# Minibinder mutations against ribosomal protein bS6

The target is small ribosomal subunit protein bS6 from the PVC group.

Target sequence: MEEGALNKYEAMIILADAVKDTAMEDAIGHVRAEIKKLGGEVDSTTRLGKRAFARPLNKKDAGNYVLIVFSIEGGQLKPLQARLKLSEEVFRTQIVRARPRPASPAKVAEDVLNDNA

Starting binder sequence: SEEERWERKLFRIYRVKRMAAEKVKRGEEGAREDIIRAIEDIRKIAEMARKKGLEEFARAIEEIIRKMEKLL

Folding the sequences together gives this model.
């Protein structure tokens, strides 16, 4: 029987636009708590700032973007996303597996520039 | 959709900024040149957004550029 190993992930999460820092801290804290409830570990959290949507999302014109780097068993990603989807404060999530020692910042930027998809 | 594609691009650009900041923090050789090259390409991505009328994406990308310039 094999035990699952923790994999490292990066998530960009769009949260409801909060007027006060305490409301934003609470929303971030909820996301971090959901990760921990599923046996994960949060490595870092970075506020990316407020951005307006091109089309309203959940009847709102804007949201706050947060980048969370965390580790969790790969089989827990679907449960995590399901739990976050139930939160009214979480508008959208994008999660990718973090590369161990990826290509340089310059190489990744070049790839984004050349990627039309 | 086009908006979802640009959100993925924005996510990747935020990750580039994070990678750049980590490289500087670790004192890795060539960090400055790597960041300069990344900024050059990210500026072109911002220009593409503006040409497509995607003003909010362009503004977000330009803000990331300013933060990356502070690493230099």
């Amino acid at each position: 029987m094999e035990e699952g190993a923790l994999n490292k992930y990066e998530a960009m999460i769009i949260l409801a636009d909060a007027v006060k820092d305490t409301a934003m801290e609470d929303a971030i804290g909820h996301v971090r708590a959901e990760i921990k409830k599923l046996g994960g570990e949060v490595d870092s959290t970075t506020r990316l700032g407020k951005r307006a949507f091109a089309r309203p999302l959940n009847k709102k014109d804007a949201g706050n973007y947060v980048l969370i780097v965390f580790s969790i068993e790969g089989g827990q990603l679907k449960p995590l996303q399901a739990r976050l989807k139930l939160s009214e404060e979480v508008f959208r999530t994008q999660i990718v597996r973090a590369r161990p020692r990826p290509a340089s910042p310059a190489k990744v930027a070049e790839d984004v520039l050349n990627d039309n998809a | 959709s086009e908006e979802e594609r640009w959100e993925r691009k924005l996510f990747r650009i935020y990750r580039v900024k994070r990678m750049a900041a980590e490289k500087v923090k670790r004192g890795e050789e060539g960090a400055r040149e790597d960041i300069i090259r990344a900024i050059e390409d990210i500026r072109k991505i911002a220009e593409m957004a503006r040409k497509k009328g995607l003003e909010e994406f362009a503004r977000a990308i330009e803000e990331i550029i300013r933060k990356m310039e502070k690493l230099l």

All structures and outcomes here are computed predictions, not measurements.

## Helix 1 and the flanking helices

Step 1 changes binder glutamate 7 to aspartate, aspartate 41 to serine and lysine 67 to glutamate, leaving predicted affinity essentially unchanged. Asp7 keeps the salt bridge to target Arg92 and adds a bridge to target Arg51 and a hydrogen bond to target Tyr65. Ser41 loses target Leu113, possibly offsetting this. The starting binder remains the working design.

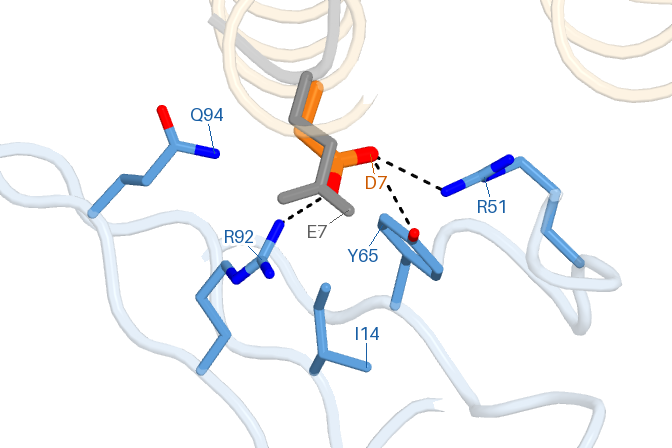
Glutamate 7 to aspartate near target Arg51, Tyr65 and Arg92, with the old side chain gray, the new one orange and target residues blue. Throughout, dashed lines are the polar contacts of just the one model drawn; only those that persist from model to model count as bonds in the text.

Step 2 mutates glutamate 3 to glutamine, arginine 5 to tryptophan and arginine 18 to proline. Predicted affinity is lower, and the mutations are dropped. Gln3 and Trp5 both find target contacts, but Pro18 forfeits the salt bridge to target Glu10 and may distort helix 1.

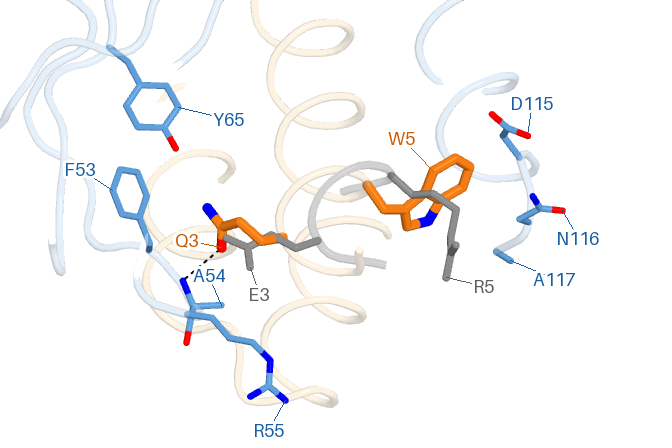
Glutamate 3 to glutamine and arginine 5 to tryptophan, with target Phe53, Ala54, Asp115 and Asn116.

In step 3, isoleucine 42 to threonine with glutamate 56 to lysine is predicted to impair binding greatly, so neither is kept. The smaller, polar Thr42 only grazes target Ala109, where isoleucine packs. Lys56 still meets target Ala52 but brings positive charge near target Arg51. Either could contribute.

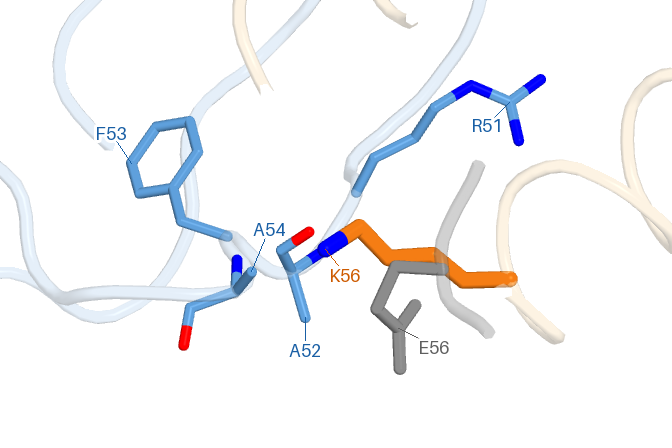
Glutamate 56 to lysine beside target Arg51 through Ala54.

## The basic patch around target Arg51 and Arg92

Step 4 combines glutamate 7 to aspartate, arginine 18 to isoleucine and glutamate 56 to aspartate. Predicted affinity is higher, and all three enter the working design. Asp7 again bridges target Arg51 and Arg92, while Asp56 bridges Arg51 and hydrogen-bonds to the backbone of target Ala54. Ile18 gives up the bridge to target Glu10. Short acids appear to suit this patch, although Asp7 brought no net gain in step 1.

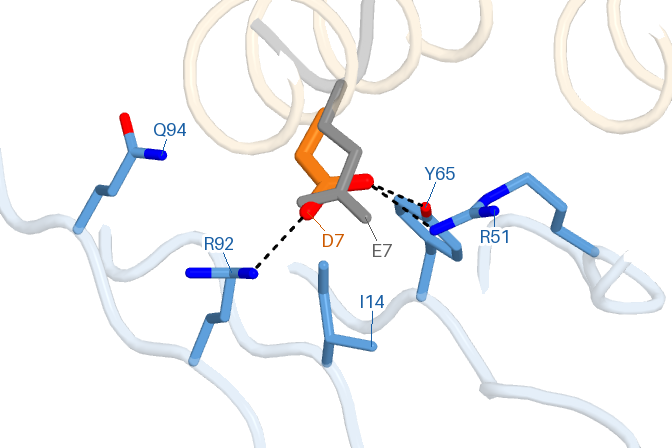
Glutamate 7 to aspartate among target Ile14, Arg51, Tyr65 and Arg92.

Step 5 changes glutamate 4 to arginine, aspartate 7 to isoleucine and aspartate 56 to asparagine, and predicted affinity is much lower. Positions 7 and 56 lose their salt bridges, while Arg4 adds positive charge near target Arg92. Stripping acids from a basic surface is the likely cost. The set is discarded.

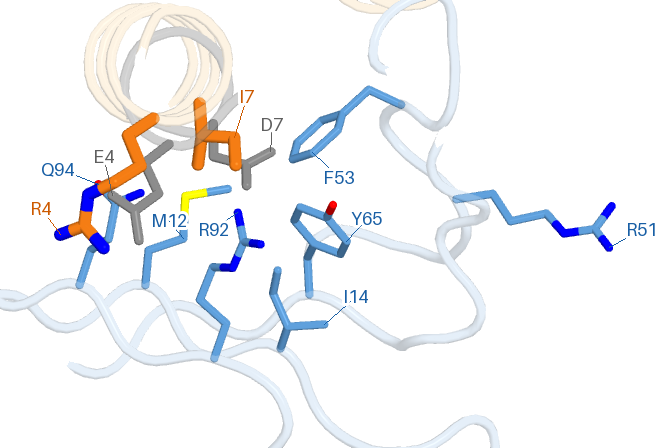
Aspartate 7 to isoleucine and glutamate 4 to arginine, with target Arg51, Tyr65, Arg92 and Gln94.

In step 6, tryptophan 6 to isoleucine, lysine 17 to glutamate and aspartate 41 to serine are together predicted to improve binding. All are carried forward. Glu17 forms a salt bridge with target Arg51 that lysine cannot make, a plausible source of the gain, and binder Asp7 picks up target Arg55. Ile6 makes only marginal contact, and Ser41 retains target Ala109 but loses Leu113.

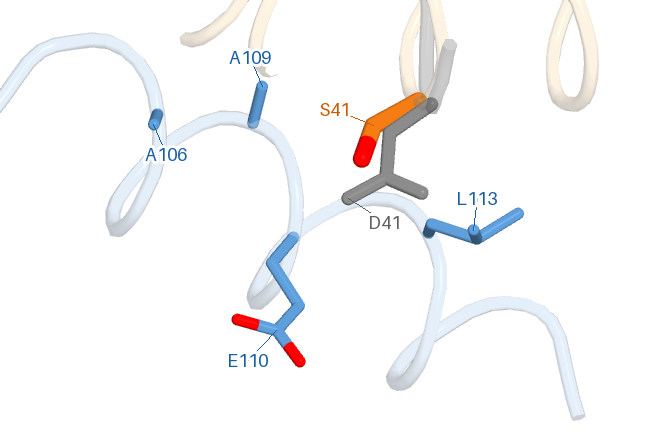
Aspartate 41 to serine facing target Ala106, Ala109, Glu110 and Leu113.

## Contacts with target Pro105 and Arg55

Step 7 mutates isoleucine 13 to valine, alanine 20 to leucine and lysine 44 to glutamine. Predicted affinity is lower, and the working design stands. Each position keeps its partner, so the contacts explain little. The bulkier Leu20 may crowd target Pro105, which loses contact with binder Ala38.

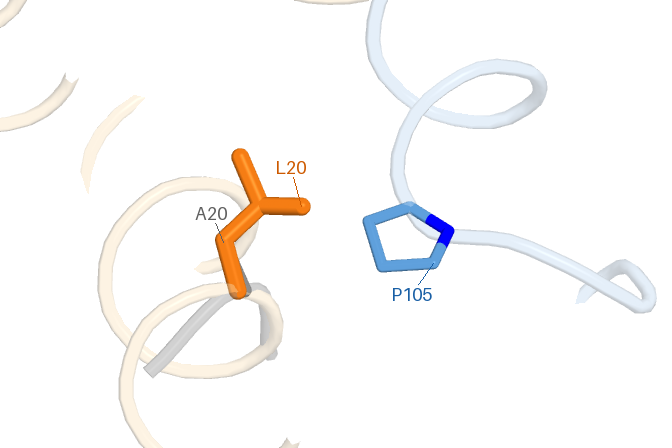
Alanine 20 to leucine against target Pro105.

Step 8, glutamate 3 to proline with leucine 10 to asparagine, is predicted to impair binding severely and is not adopted. Packing against target Arg55 and Ala54 loosens. Binder Asp7 also loses its bridge to Arg55, and binder Phe57 its backbone hydrogen bond to Ala54, suggesting a wider disturbance along this target loop.

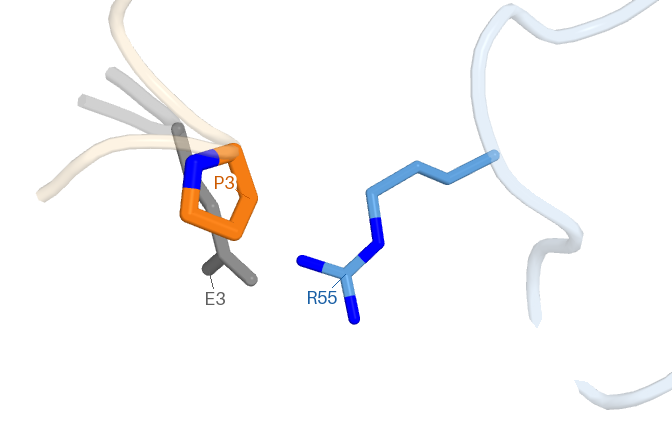
Glutamate 3 to proline beside target Arg55.

## The target's sheet

Step 9 changes aspartate 7 to glutamate, lysine 9 to arginine and phenylalanine 11 to methionine. Predicted affinity is far lower, so none is retained. Glu7 lacks the bridges to target Arg55 and Arg92, and Arg9 loses target Asn116. Met11 leaves target Leu67 and Val96, suggesting that a flexible chain covers this surface less well than a flat ring.

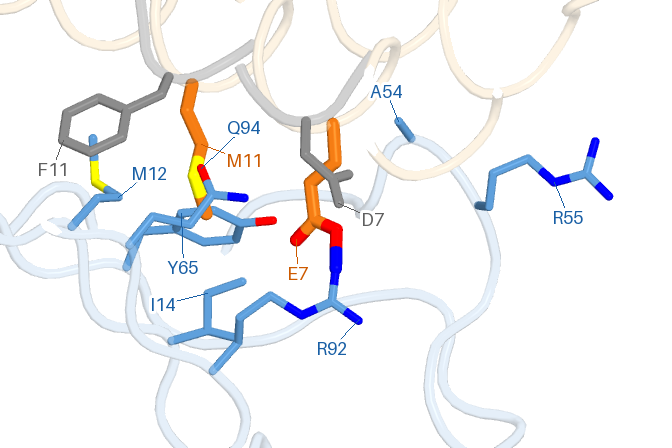
Phenylalanine 11 to methionine and aspartate 7 to glutamate, with target Met12, Arg55, Tyr65, Arg92 and Gln94.

Step 10 introduces leucine 10 to tyrosine, phenylalanine 11 to tyrosine and methionine 19 to phenylalanine. The set is predicted to impair binding greatly and is dropped. Tyr11 hydrogen-bonds to target Glu10 but loses target Leu67 and Gln94. Tyr10 adds target Tyr65, and Phe19 shifts toward target Arg101 and Pro102. The added bulk may displace helix 1, although no mutation is isolated.

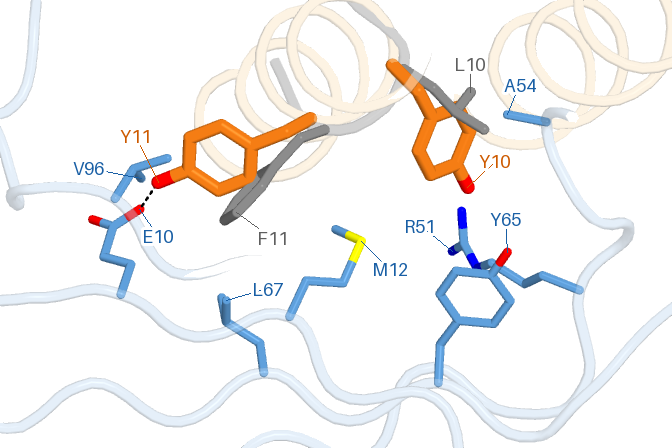
Phenylalanine 11 to tyrosine and leucine 10 to tyrosine, with target Glu10, Met12, Ala54, Tyr65 and Leu67.

## The target's C-terminal helix and the loop at Ala54

With valine 16 to alanine, aspartate 34 to tyrosine and serine 41 to glutamine in step 11, predicted affinity is much lower. Ala16 is too short to preserve packing on target Pro105 and Ala109, and Tyr34 loses the hydrogen bond to the backbone of target Ala106. Broader contact by Gln41 apparently fails to compensate, and the working design is unchanged.

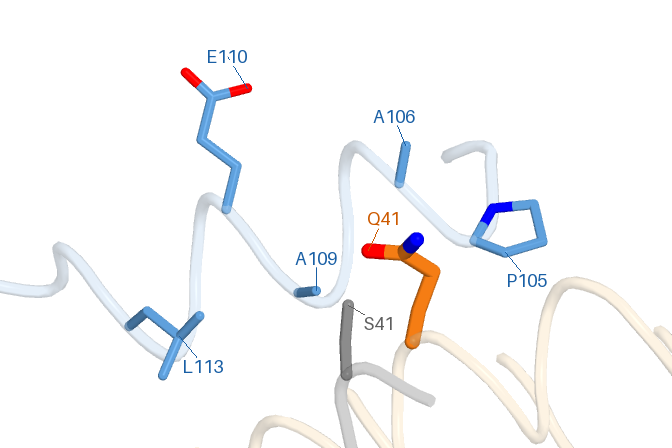
Serine 41 to glutamine along target Pro105, Ala106, Ala109, Glu110 and Leu113.

Step 12 pairs leucine 10 to asparagine with lysine 67 to glutamate. Predicted affinity is higher, and both join the working design. Asn10 keeps contact with target Ala54, while Glu67 removes a like charge beside target Arg51, plausibly relieving repulsion. In step 1, position 67 made no steady contact, so its effect may depend on context. Asn10's tolerance here points to Pro3 as the likelier problem in step 8.

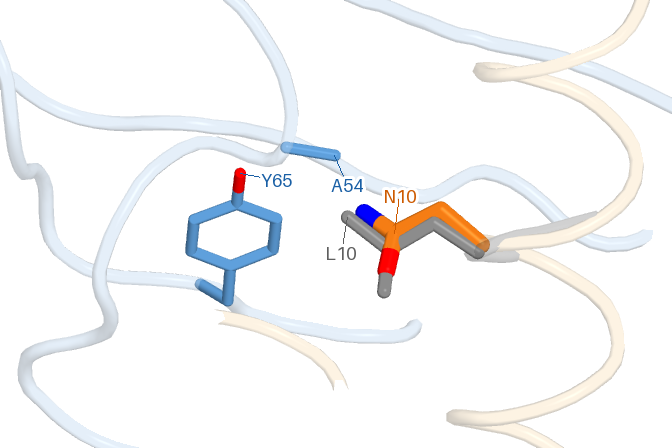
Leucine 10 to asparagine near target Ala54 and Tyr65.

Step 13 changes arginine 15 to lysine, serine 41 to threonine and glutamate 63 to leucine, with little effect on predicted affinity. Lys15 preserves the bridge to target Glu10. Thr41 adds target Glu110 and Leu113, whereas Leu63 loses target Arg51 and the hydrogen bond to the backbone of target Ala52. These effects may cancel, and the set is not kept.

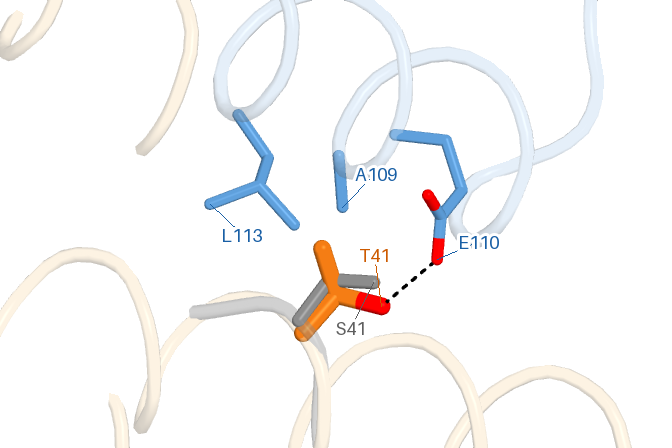
Serine 41 to threonine against target Ala109, Glu110 and Leu113.

## Helix 1 against the sheet and its arginines

In step 14, arginine 5 to isoleucine with tyrosine 14 to lysine is predicted to impair binding substantially, and both are dropped. Position 5 has no lasting target contact either way, making Lys14 the likelier cause. It gives up the ring's packing on target Leu48 and Tyr65 and puts positive charge beside target Arg51.

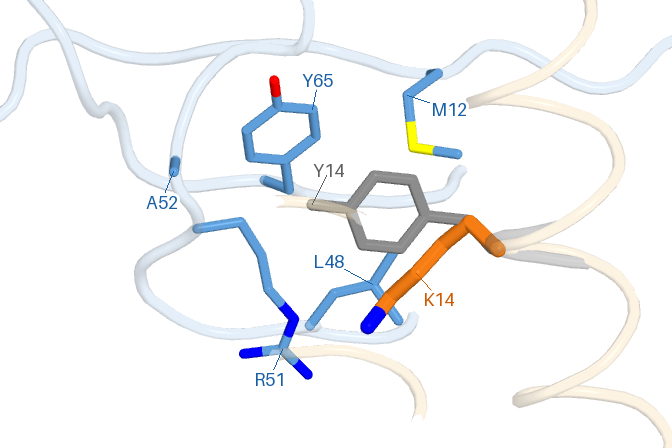
Tyrosine 14 to lysine among target Met12, Leu48, Arg51 and Tyr65.

Step 15 mutates aspartate 7 to tyrosine and aspartate 56 to valine. Predicted affinity is far lower, and the working design stays. Tyr7 rests against target Arg92 but cannot bridge it or target Arg55, while Val56 packs on target Ala54. As in step 5, removing both acids appears costly.

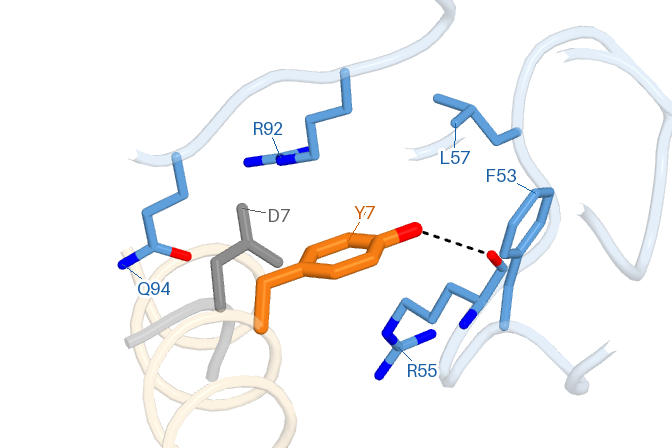
Aspartate 7 to tyrosine near target Arg55, Arg92 and Gln94.

Step 16, aspartate 7 to glutamate with asparagine 10 to leucine and arginine 15 to glutamate, is predicted to impair binding and is set aside. Glu7 bridges target Arg92 but loses Arg55, and Leu10 makes no stable contact. Glu15 trades target Glu10 for a bridge to target Arg101, and binder Phe11 loses some packing. Any of these may contribute.

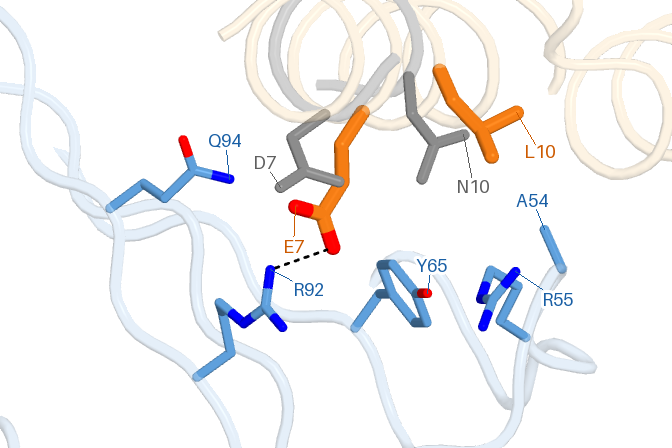
Aspartate 7 to glutamate and asparagine 10 to leucine, with target Ala54, Arg55 and Arg92.

## What the target wants

The best design carries the mutations of steps 4, 6 and 12. Its interface is confidently modelled, and its predicted affinity is far higher than the starting binder's.

Final binder sequence: SEEERIDRKNFRIYRVEIMAAEKVKRGEEGAREDIIRAIESIRKIAEMARKKGLEDFARAIEEIIREMEKLL

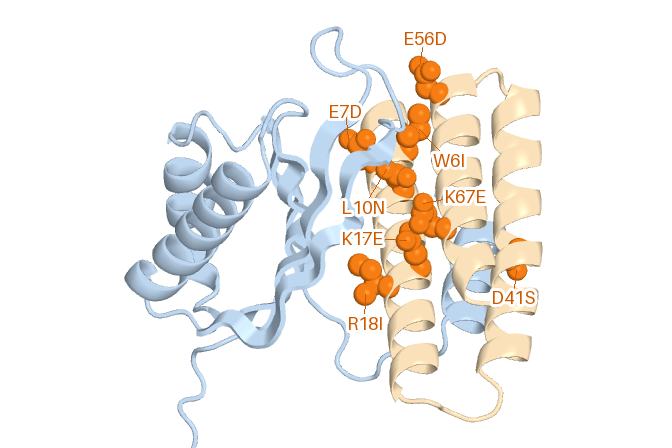
The final complex, with the target pale blue, the binder pale orange and side chains that differ from the start as orange spheres.

Because mutations come in groups, preferences at single positions are inferences. The predictions favor acids facing target Arg51, Arg55 and Arg92: aspartate at binder position 7, glutamates at 3, 17 and 67, and probably aspartate at 56. On the target's sheet, they favor the binder's aromatic Phe11 and Tyr14, with a basic residue at 15 to pair with target Glu10.

Along the target's C-terminal helix, the predictions favor nonpolar binder Val16, Met19, Ile42 and Ile45, a small Ala20, and Asp34 for its hydrogen bond to the target backbone. Serine or threonine appears acceptable at binder position 41.

They disfavor positive charge near the target's arginines, proline at binder positions 3 and 18, replacement of binder Asp7, Phe11 or Tyr14, and smaller side chains at 16 and 42.